# Substitutions in a minibinder against an archaeal DUF59 protein

The target is a DUF59 domain-containing protein from Archaea.

Target sequence: MNKQEILRILEKIYDPEHPVSVVEMGIVEEDDIEIGEKVRVRFKPTSPFCPMGALIGVVIKYGLEKALNQEVDVEVKPGTHVNESMVNSMMKDRKRYEEIINRLISSGQMERFVKL

Starting minibinder sequence: QPYYPDRLFRFVYEDEEKGHRTILEIMKDGRGSLVLKKGDEEPVVFRFSLEPGEPPSEPLLLMIDILIDWHFR

In silico complex, binder last:
């Protein structure tokens, strides 16, 4: 598995507010992808105050884990959100992460953001 | 000529016993803010922009609801 495979998956993951992928938006860039024992992806929210920061992170994590069939760490690129710790907790706390995913799926929104 | 601060929507929730306060404001020009205050702690603030005349998107409303619930749980 290499960064190009991960970028191809990310090109099918879309910003909740725009009809373009998280790669085209610049939310995730190649250097934001780390491949070690586990894949780690950092993302830049569209603004430092945006409430959508956690939603974007959860969508990226869900899409990557579904495509790769393995656990992926996703976090805010350090220094890019004023509420970085709170946003990161929504990907790191399993119950919170699952709550967001379940609400996105049941509302029909997840299939708009993740088009694998 | 109009110089009123034009508010489209304002929601305030207070739990006086715990000192919790939520303020969600959306202005007619599309500027929005969400302020979460927990007792004497520094408020957590989010800001967003909507197209004028358009309602908040479903994903935005869902995220706002989750942020409120998460912060005060």
């Amino acid at each position: 598995m290499n960064k190009q495979e991960i970028l191809r998956i990310l090109e099918k993951i879309y910003d909740p507010e725009h009809p373009v992928s998280v790669v085209e938006m610049g939310i995730v860039e190649e250097d934001d992808i780390e491949i070690g024992e586990k894949v780690r992806v950092r993302f830049k929210p569209t603004s430092p105050f945006c409430p959508m920061g956690a939603l974007i992170g959860v969508v990226i994590k869900y899409g990557l884990e579904k495509a790769l069939n393995q656990e992926v760490d996703v976090e805010v690129k350090p220094g890019t959100h004023v509420n970085e710790s709170m946003v990161n907790s929504m990907m790191k706390d399993r119950k919170r992460y699952e709550e967001i995913i379940n609400r996105l799926i049941s509302s029909g929104q997840m299939e708009r953001f993740v088009k694998l | 000529q109009p110089y009123y601060p034009d508010r489209l929507f304002r929601f305030v929730y207070e739990d006086e016993e715990k000192g919790h306060r939520t303020i969600l404001e959306i202005m007619k020009d599309g500027r929005g803010s969400l302020v979460l205050k927990k007792g004497d702690e520094e408020p957590v603030v989010f800001r967003f922009s909507l197209e004028p005349g358009e309602p908040p998107s479903e994903p935005l409303l869902l995220m706002i609801d989750i942020l409120i619930d998460w912060h005060f749980r």

All structures and outcomes described here are computed predictions that have not been tested experimentally.

## 1. Arg47 to Gln

Arg47 to Gln, in the binder's fourth strand, is predicted to be neutral for binding. Both residues rest against target Phe49 and form a backbone-to-backbone hydrogen bond with it. That bond needs no particular side chain, which probably explains the tolerance. The starting design remains the best so far.

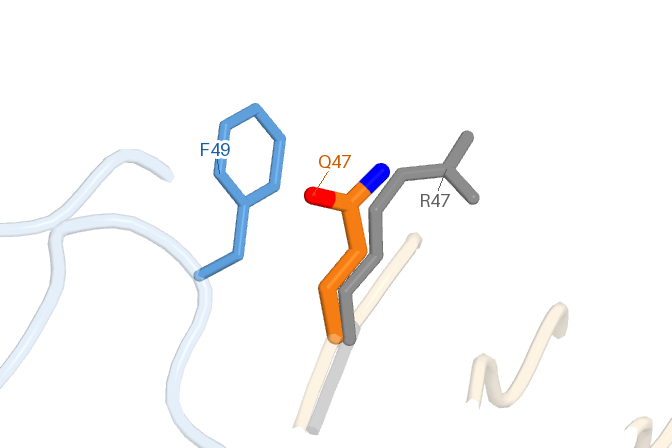
Arg47 to Gln beside target Phe49, with the old side chain in gray, the new one in orange and the target in blue. These views use one predicted model apiece and draw its polar contacts as dashes; some don't hold up in repeat predictions, and the text doesn't count them.

## 2. Leu67 to Phe

Leu67 to Phe, in the binder's helix, moves predicted binding in neither direction. Leucine contacts target Pro51 and Met90, and the ring also reaches Ala54 and Met86. Binder Met63 loses target Met90, however, so gains and losses may cancel. Leu67 stays.

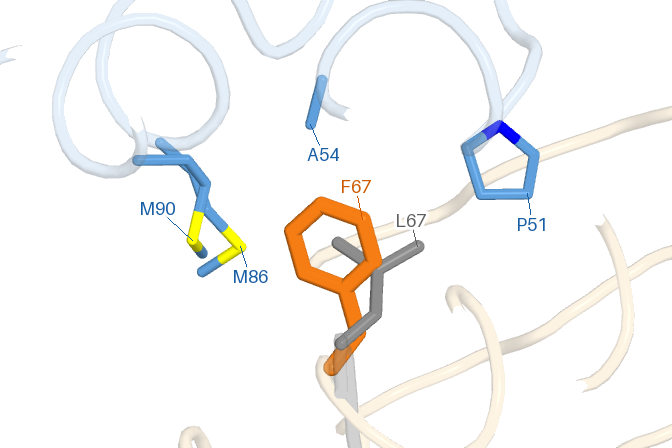
Leu67 to Phe, with target Pro51, Ala54, Met86 and Met90.

## 3. Leu60 to Trp

Once Leu60 in the helix is changed to Trp, the modelled interaction is about as strong as before. Leucine touches target Pro51 and Met52, whereas tryptophan keeps only Met52. Binder Ile64 picks up both while binder Pro59 and Met63 lose contacts, suggesting that the bulk merely redistributes the packing. The substitution is not kept.

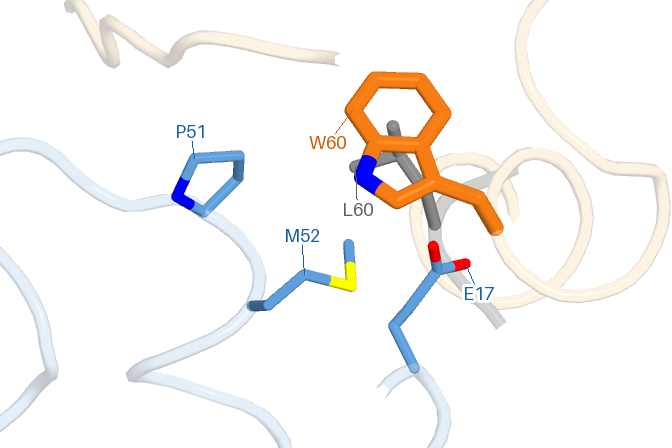
Leu60 to Trp, with target Glu17, Pro51 and Met52.

## 4. Asp65 to Ala

If the binder is given Asp65 to Ala in its helix, it is expected to bind no differently. A salt bridge to target Arg103 gives way to a glancing contact, so this charge pair appears to contribute little. Asp65 is retained.

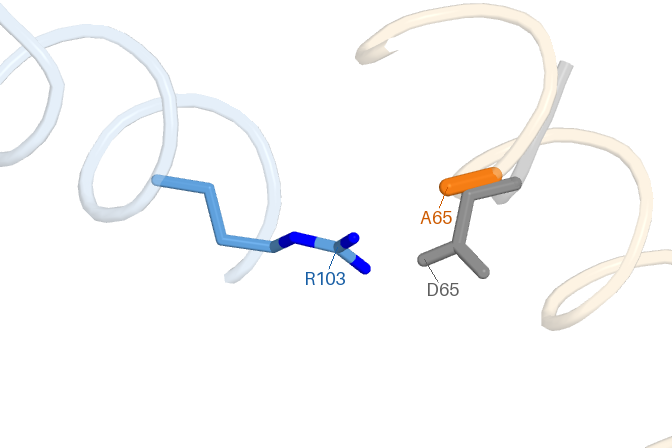
Asp65 to Ala, with target Arg103.

## 5. Leu36 to Pro

Leu36 to Pro, in the third strand, is predicted to be highly unfavorable for binding. Leucine has no stable contact with the target, yet the mutant cannot be placed on it reliably. Proline restricts the backbone and lacks an amide hydrogen for strand pairing, so it may disrupt the sheet that supports the interface. The mutant is discarded.

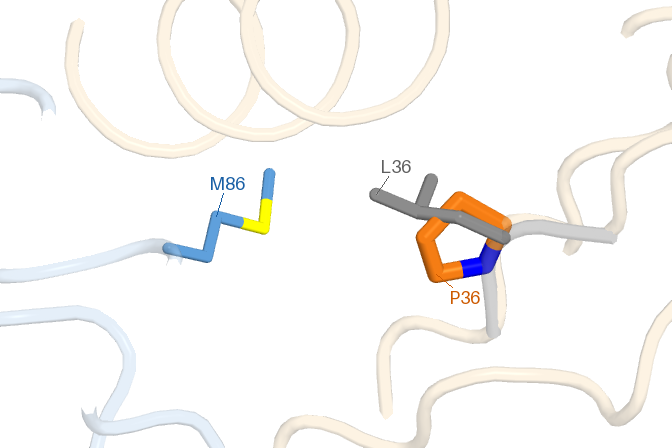
Leu36 to Pro, overlaid on the earlier design's pose, with target Met86.

## 6. Trp70 to Phe

Trp70 to Phe, late in the helix, moves predicted binding upward. Tryptophan lies against target Met90 and Arg96. Phenylalanine keeps both, adds target Met86 and Ser89, and gains a backbone hydrogen bond to Arg96. The smaller ring seems to fit better beside the flexible, nonpolar methionines. This mutant becomes the best design so far.

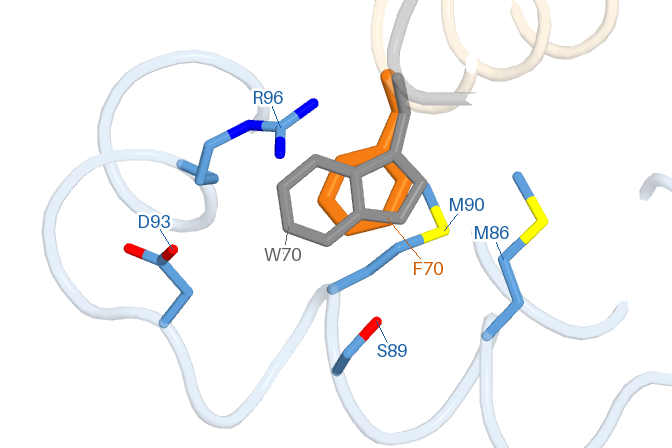
Trp70 to Phe, with target Met86, Ser89, Met90, Asp93 and Arg96.

## 7. Leu8 to Asn and His71 to Phe

Once Leu8 to Asn and His71 to Phe are made together, the predicted interaction is strengthened. Position 8, in a loop, has no lasting target contact before or after. In the helix, His71 only grazes target Met86 and Arg96, whereas Phe71 settles against Met86. This nonpolar contact is a plausible cause, but neither substitution is tested alone. Both are carried forward.

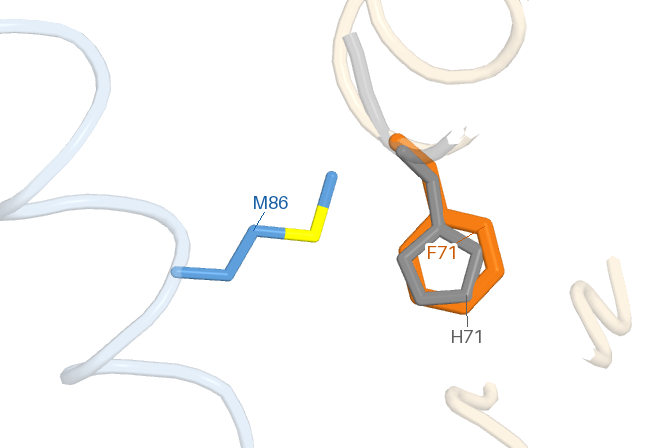
His71 to Phe, with target Met86.

## 8. Phe46 to Arg

Given Phe46 to Arg in the fourth strand, the binder is expected to bind far worse than the best design so far. Phenylalanine sits among target Pro51, His81, Asn83 and Met86, and arginine retains only Pro51. The binder shifts, losing the strand's hydrogen bonds to target Asn83 and Phe49. A flexible, charged side chain probably cannot replace the ring's packing. Phe46 is retained.

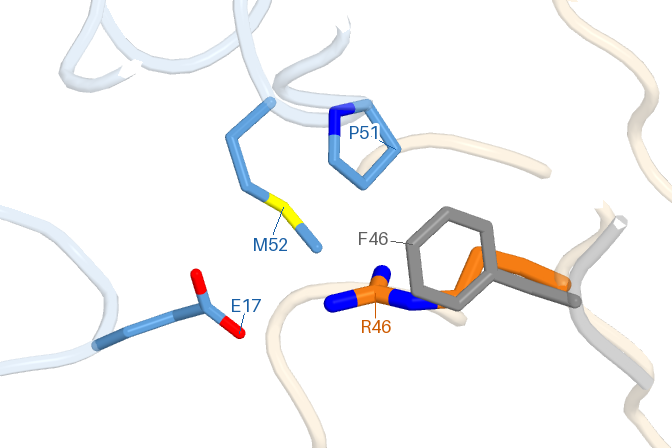
Phe46 to Arg, with the earlier binder overlaid on the new pose beside target Glu17, Pro51 and Met52.

## 9. Asp69 to Ile

Asp69 to Ile, in the helix, is computed to be neutral for binding. Aspartate brushes target Arg96 and Arg103, and isoleucine brushes only Arg103. The position appears too peripheral for a hydrophobic side chain to bury much surface. The best design so far is unchanged.

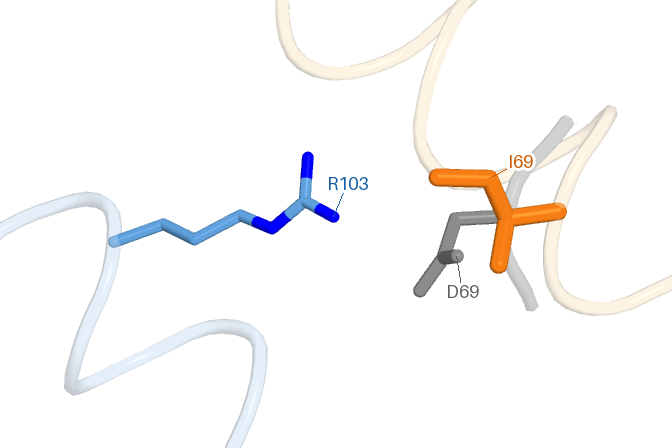
Asp69 to Ile, with target Arg103.

## 10. Arg47 to Val

Arg47 to Val leaves predicted binding level. Valine, which generally suits strands, preserves both the backbone hydrogen bond and the packing with target Phe49. Together with the glutamine mutant, this suggests that neither length nor positive charge is required here. Arg47 stays.

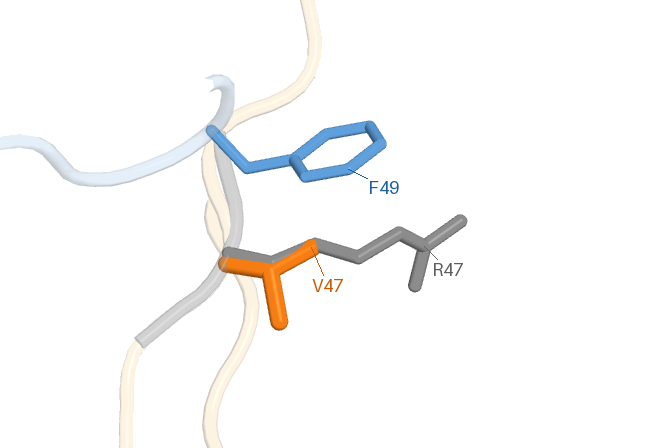
Arg47 to Val, with target Phe49.

## 11. Arg47 to Asp and Leu67 to Tyr

Once Arg47 to Asp and Leu67 to Tyr are made, the modelled interaction is weakened. Asp47 keeps the strand's contacts with target Phe49. Tyr67 retains target Pro51 and Met90, adds Ala54 and Met86, and hydrogen bonds to the Pro51 backbone, but binder Phe70 loses target Met86 and Ser89.

Tyrosine may crowd that neighboring ring, or aspartate may suit the strand poorly. The two effects cannot be separated, and neither substitution is kept.

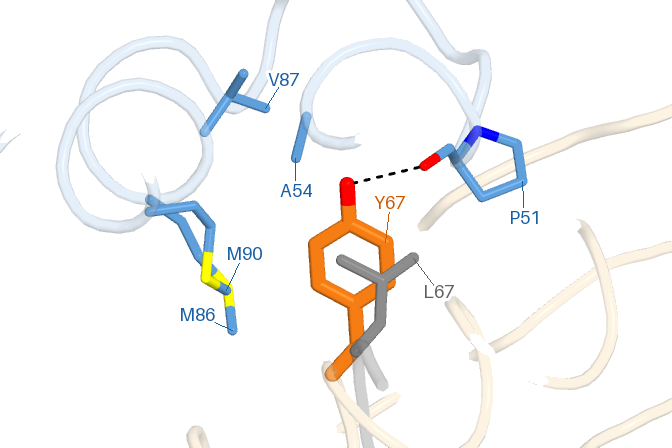
Leu67 to Tyr, with target Pro51, Ala54, Met86, Val87 and Met90.

## 12. Phe46 to Trp

If the binder is given Phe46 to Trp, it is predicted to bind better. Tryptophan keeps the contacts with target Pro51, His81, Asn83 and Met86 and extends to Cys50, Ala54 and Val87. The larger ring probably fills this largely nonpolar pocket more completely, which also fits the poor result with arginine. This mutant becomes the best design so far.

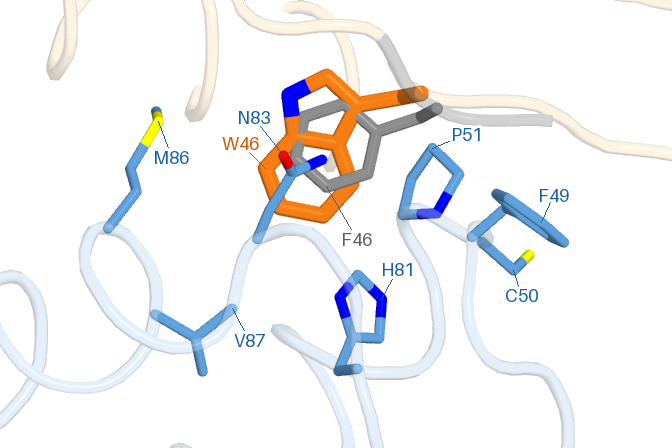
Phe46 to Trp, with target Phe49, Cys50, Pro51, His81, Asn83, Met86 and Val87.

## 13. Ile66 to Trp

Ile66 to Trp, in the helix, is predicted to be unfavorable for binding. Isoleucine contacts target Ile100 and Arg103. Tryptophan keeps Ile100, reaches target Val58, Met90 and Arg96, and hydrogen bonds to the Arg96 backbone. Meanwhile, binder Phe70 loses its own hydrogen bond to that arginine, and binder Asp69 approaches the like charge of target Glu99. Accommodating the ring may cost more than its contacts return. Ile66 stays.

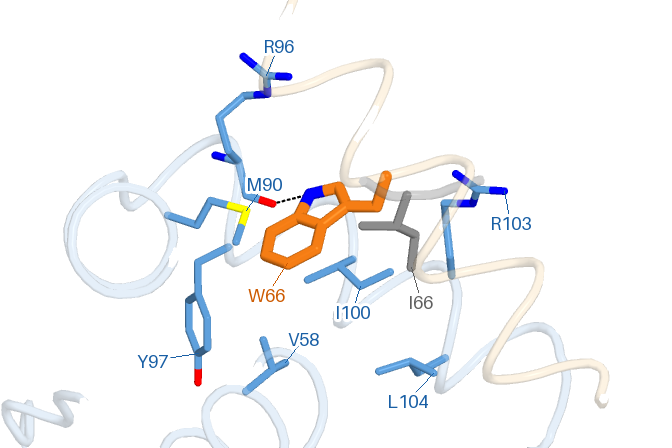
Ile66 to Trp, with target Val58, Met90, Arg96, Tyr97, Ile100, Arg103 and Leu104.

## 14. Glu58 to His

Glu58 to His, at the start of the helix, sends predicted binding sharply downward. Glutamate hydrogen bonds to target Gln109, while histidine finds no consistent partner. The binder repositions, and its Trp46 loses target Cys50 and Ala54. Glutamate may secure this end of the helix, although a lost hydrogen bond does not fully explain so large an effect. The mutant is dropped.

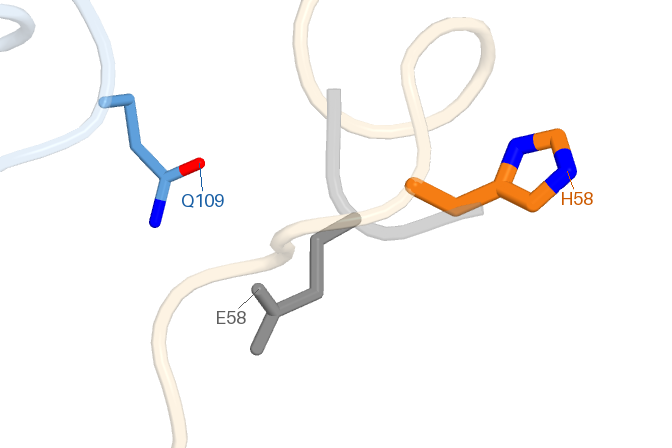
Glu58 to His, with target Gln109.

## 15. Phe71 to Trp

Once Phe71 is changed to Trp, the predicted interaction is preserved at the level of the best design so far. Either ring leans on target Met86, and the larger one finds no additional partner. Phenylalanine appears sufficient at this end of the helix and is retained.

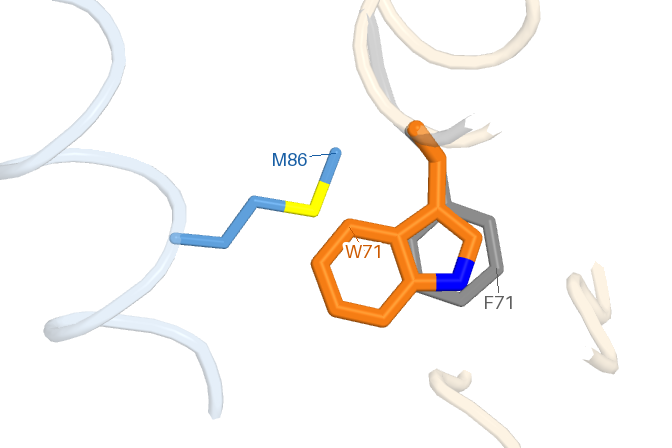
Phe71 to Trp, with target Met86.

## 16. Phe70 to Ile

Given Phe70 to Ile, the binder is expected to bind much worse. Isoleucine keeps target Arg96 but exchanges Met86, Ser89 and Met90 for Glu99 and Ile100. The pose changes, the fourth strand forms different hydrogen bonds to the target, and binder Trp46 loses target Cys50 and Pro51. A short, branched side chain apparently cannot span the surface that a ring covers. Phe70 stays.

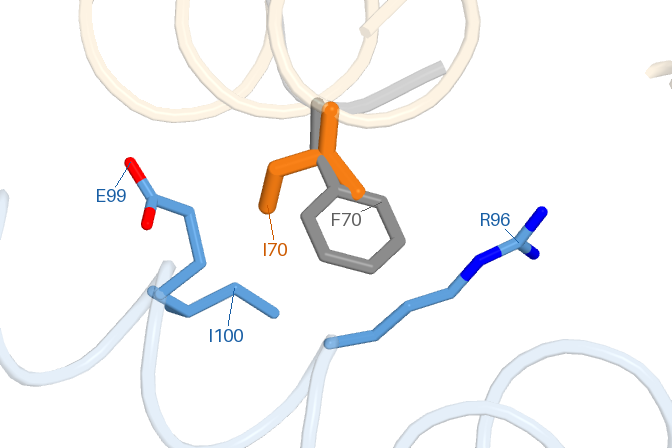
Phe70 to Ile, with the earlier binder overlaid on the new pose beside target Arg96, Glu99 and Ile100.

## 17. Phe48 to Arg

Phe48 to Arg, in the fourth strand, is computed to be strongly unfavorable for binding. The ring's contact with target Pro51 is replaced by a contact with Cys50 and a salt bridge to Glu17. Binder Trp46 also loses target Ala54, and binder Glu58 loses its bond to target Gln109. The new charge pair seems a poor exchange for nonpolar packing, and it is not adopted.

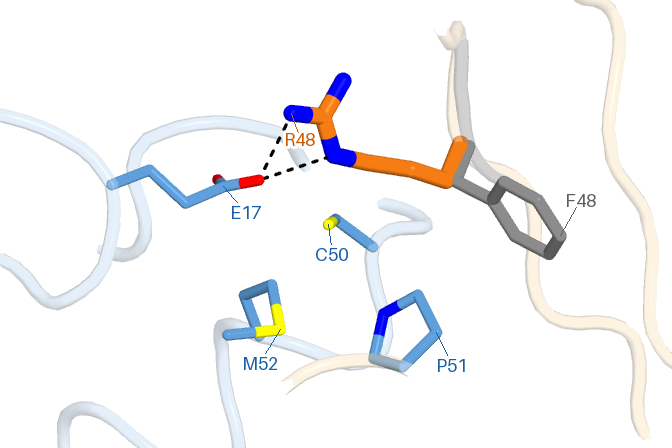
Phe48 to Arg, with target Glu17, Cys50, Pro51 and Met52.

## 18. Pro59 to Ala

Pro59 to Ala, early in the helix, produces no clear movement in predicted binding. Proline nestles against target Met52, Gln109 and Phe113, whereas alanine only skims these and target Leu55 and Arg112. Close packing here therefore appears dispensable. Pro59 is retained.

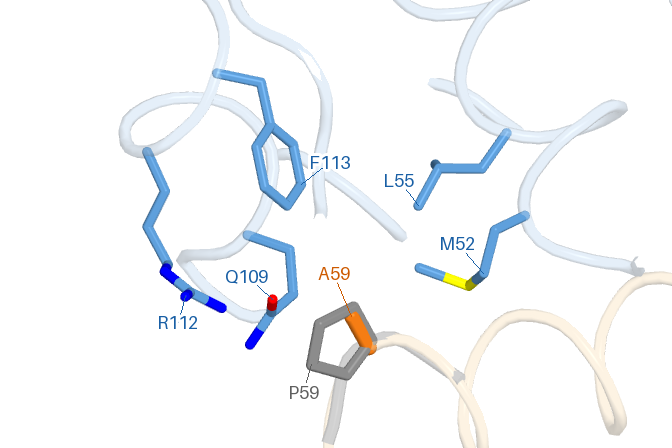
Pro59 to Ala, with target Met52, Leu55, Gln109, Arg112 and Phe113.

## 19. Phe70 to Ile and Phe71 to Ile

Once Phe70 to Ile and Phe71 to Ile are both made, the modelled interaction is severely undermined. Ile71 still contacts target Met86. Ile70 contacts target Arg96 and Ile100 but gives up Met86, Ser89, Met90 and the backbone hydrogen bond. Phe70 to Ile causes a large predicted loss alone and could account for this one, leaving the effect of Ile71 unresolved. Neither is kept.

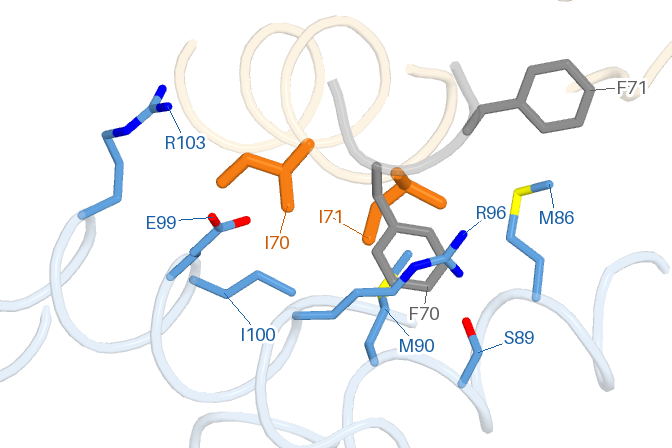
Phe70 to Ile and Phe71 to Ile, with target Met86, Ser89, Met90, Arg96, Glu99, Ile100 and Arg103.

## Final design and target preferences

The best design overall is mutant 12, which carries Leu8 to Asn, Phe46 to Trp, Trp70 to Phe and His71 to Phe. It is predicted to bind far better than the starting design, and its interface is modelled with confidence.

Final sequence: QPYYPDRNFRFVYEDEEKGHRTILEIMKDGRGSLVLKKGDEEPVVWRFSLEPGEPPSEPLLLMIDILIDFFFR

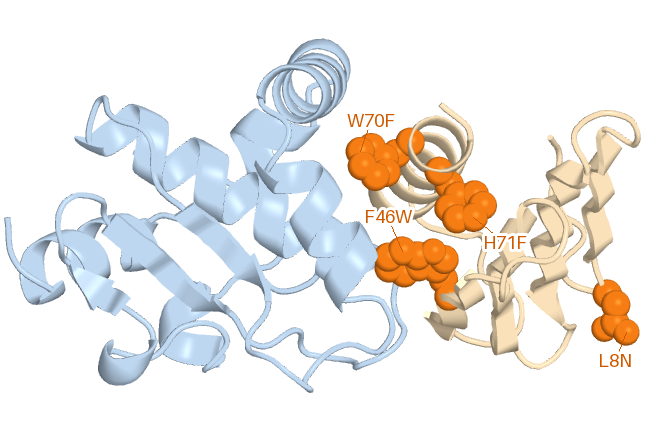
The final complex, with the target in pale blue, the binder in pale orange and the side chains that differ from the start as orange spheres.

The predictions favor a binder whose fourth strand and helix cover the nonpolar surface around target Pro51, Met86 and Met90. Ring size appears to matter at two binder positions: tryptophan is preferred at 46 and phenylalanine at 70. The favored design also has Phe48 against target Pro51, a ring at 71 against target Met86, the compact Ile66 against target Ile100, and Glu58 bonded to target Gln109. Backbone hydrogen bonds join binder positions 45 and 47 to target Asn83 and Phe49, respectively.

Binder positions 47, 59, 60, 65, 67 and 69 accept the single substitutions tried without clear gain or loss. The predictions disfavor arginine at 46 or 48, isoleucine at 70, tryptophan at 66, histidine at 58, proline at strand position 36, and Asp47 combined with Tyr67. Added contacts alone do not ensure better predicted binding, and the favored changes are those that improve local fit while keeping the strand and helix seated.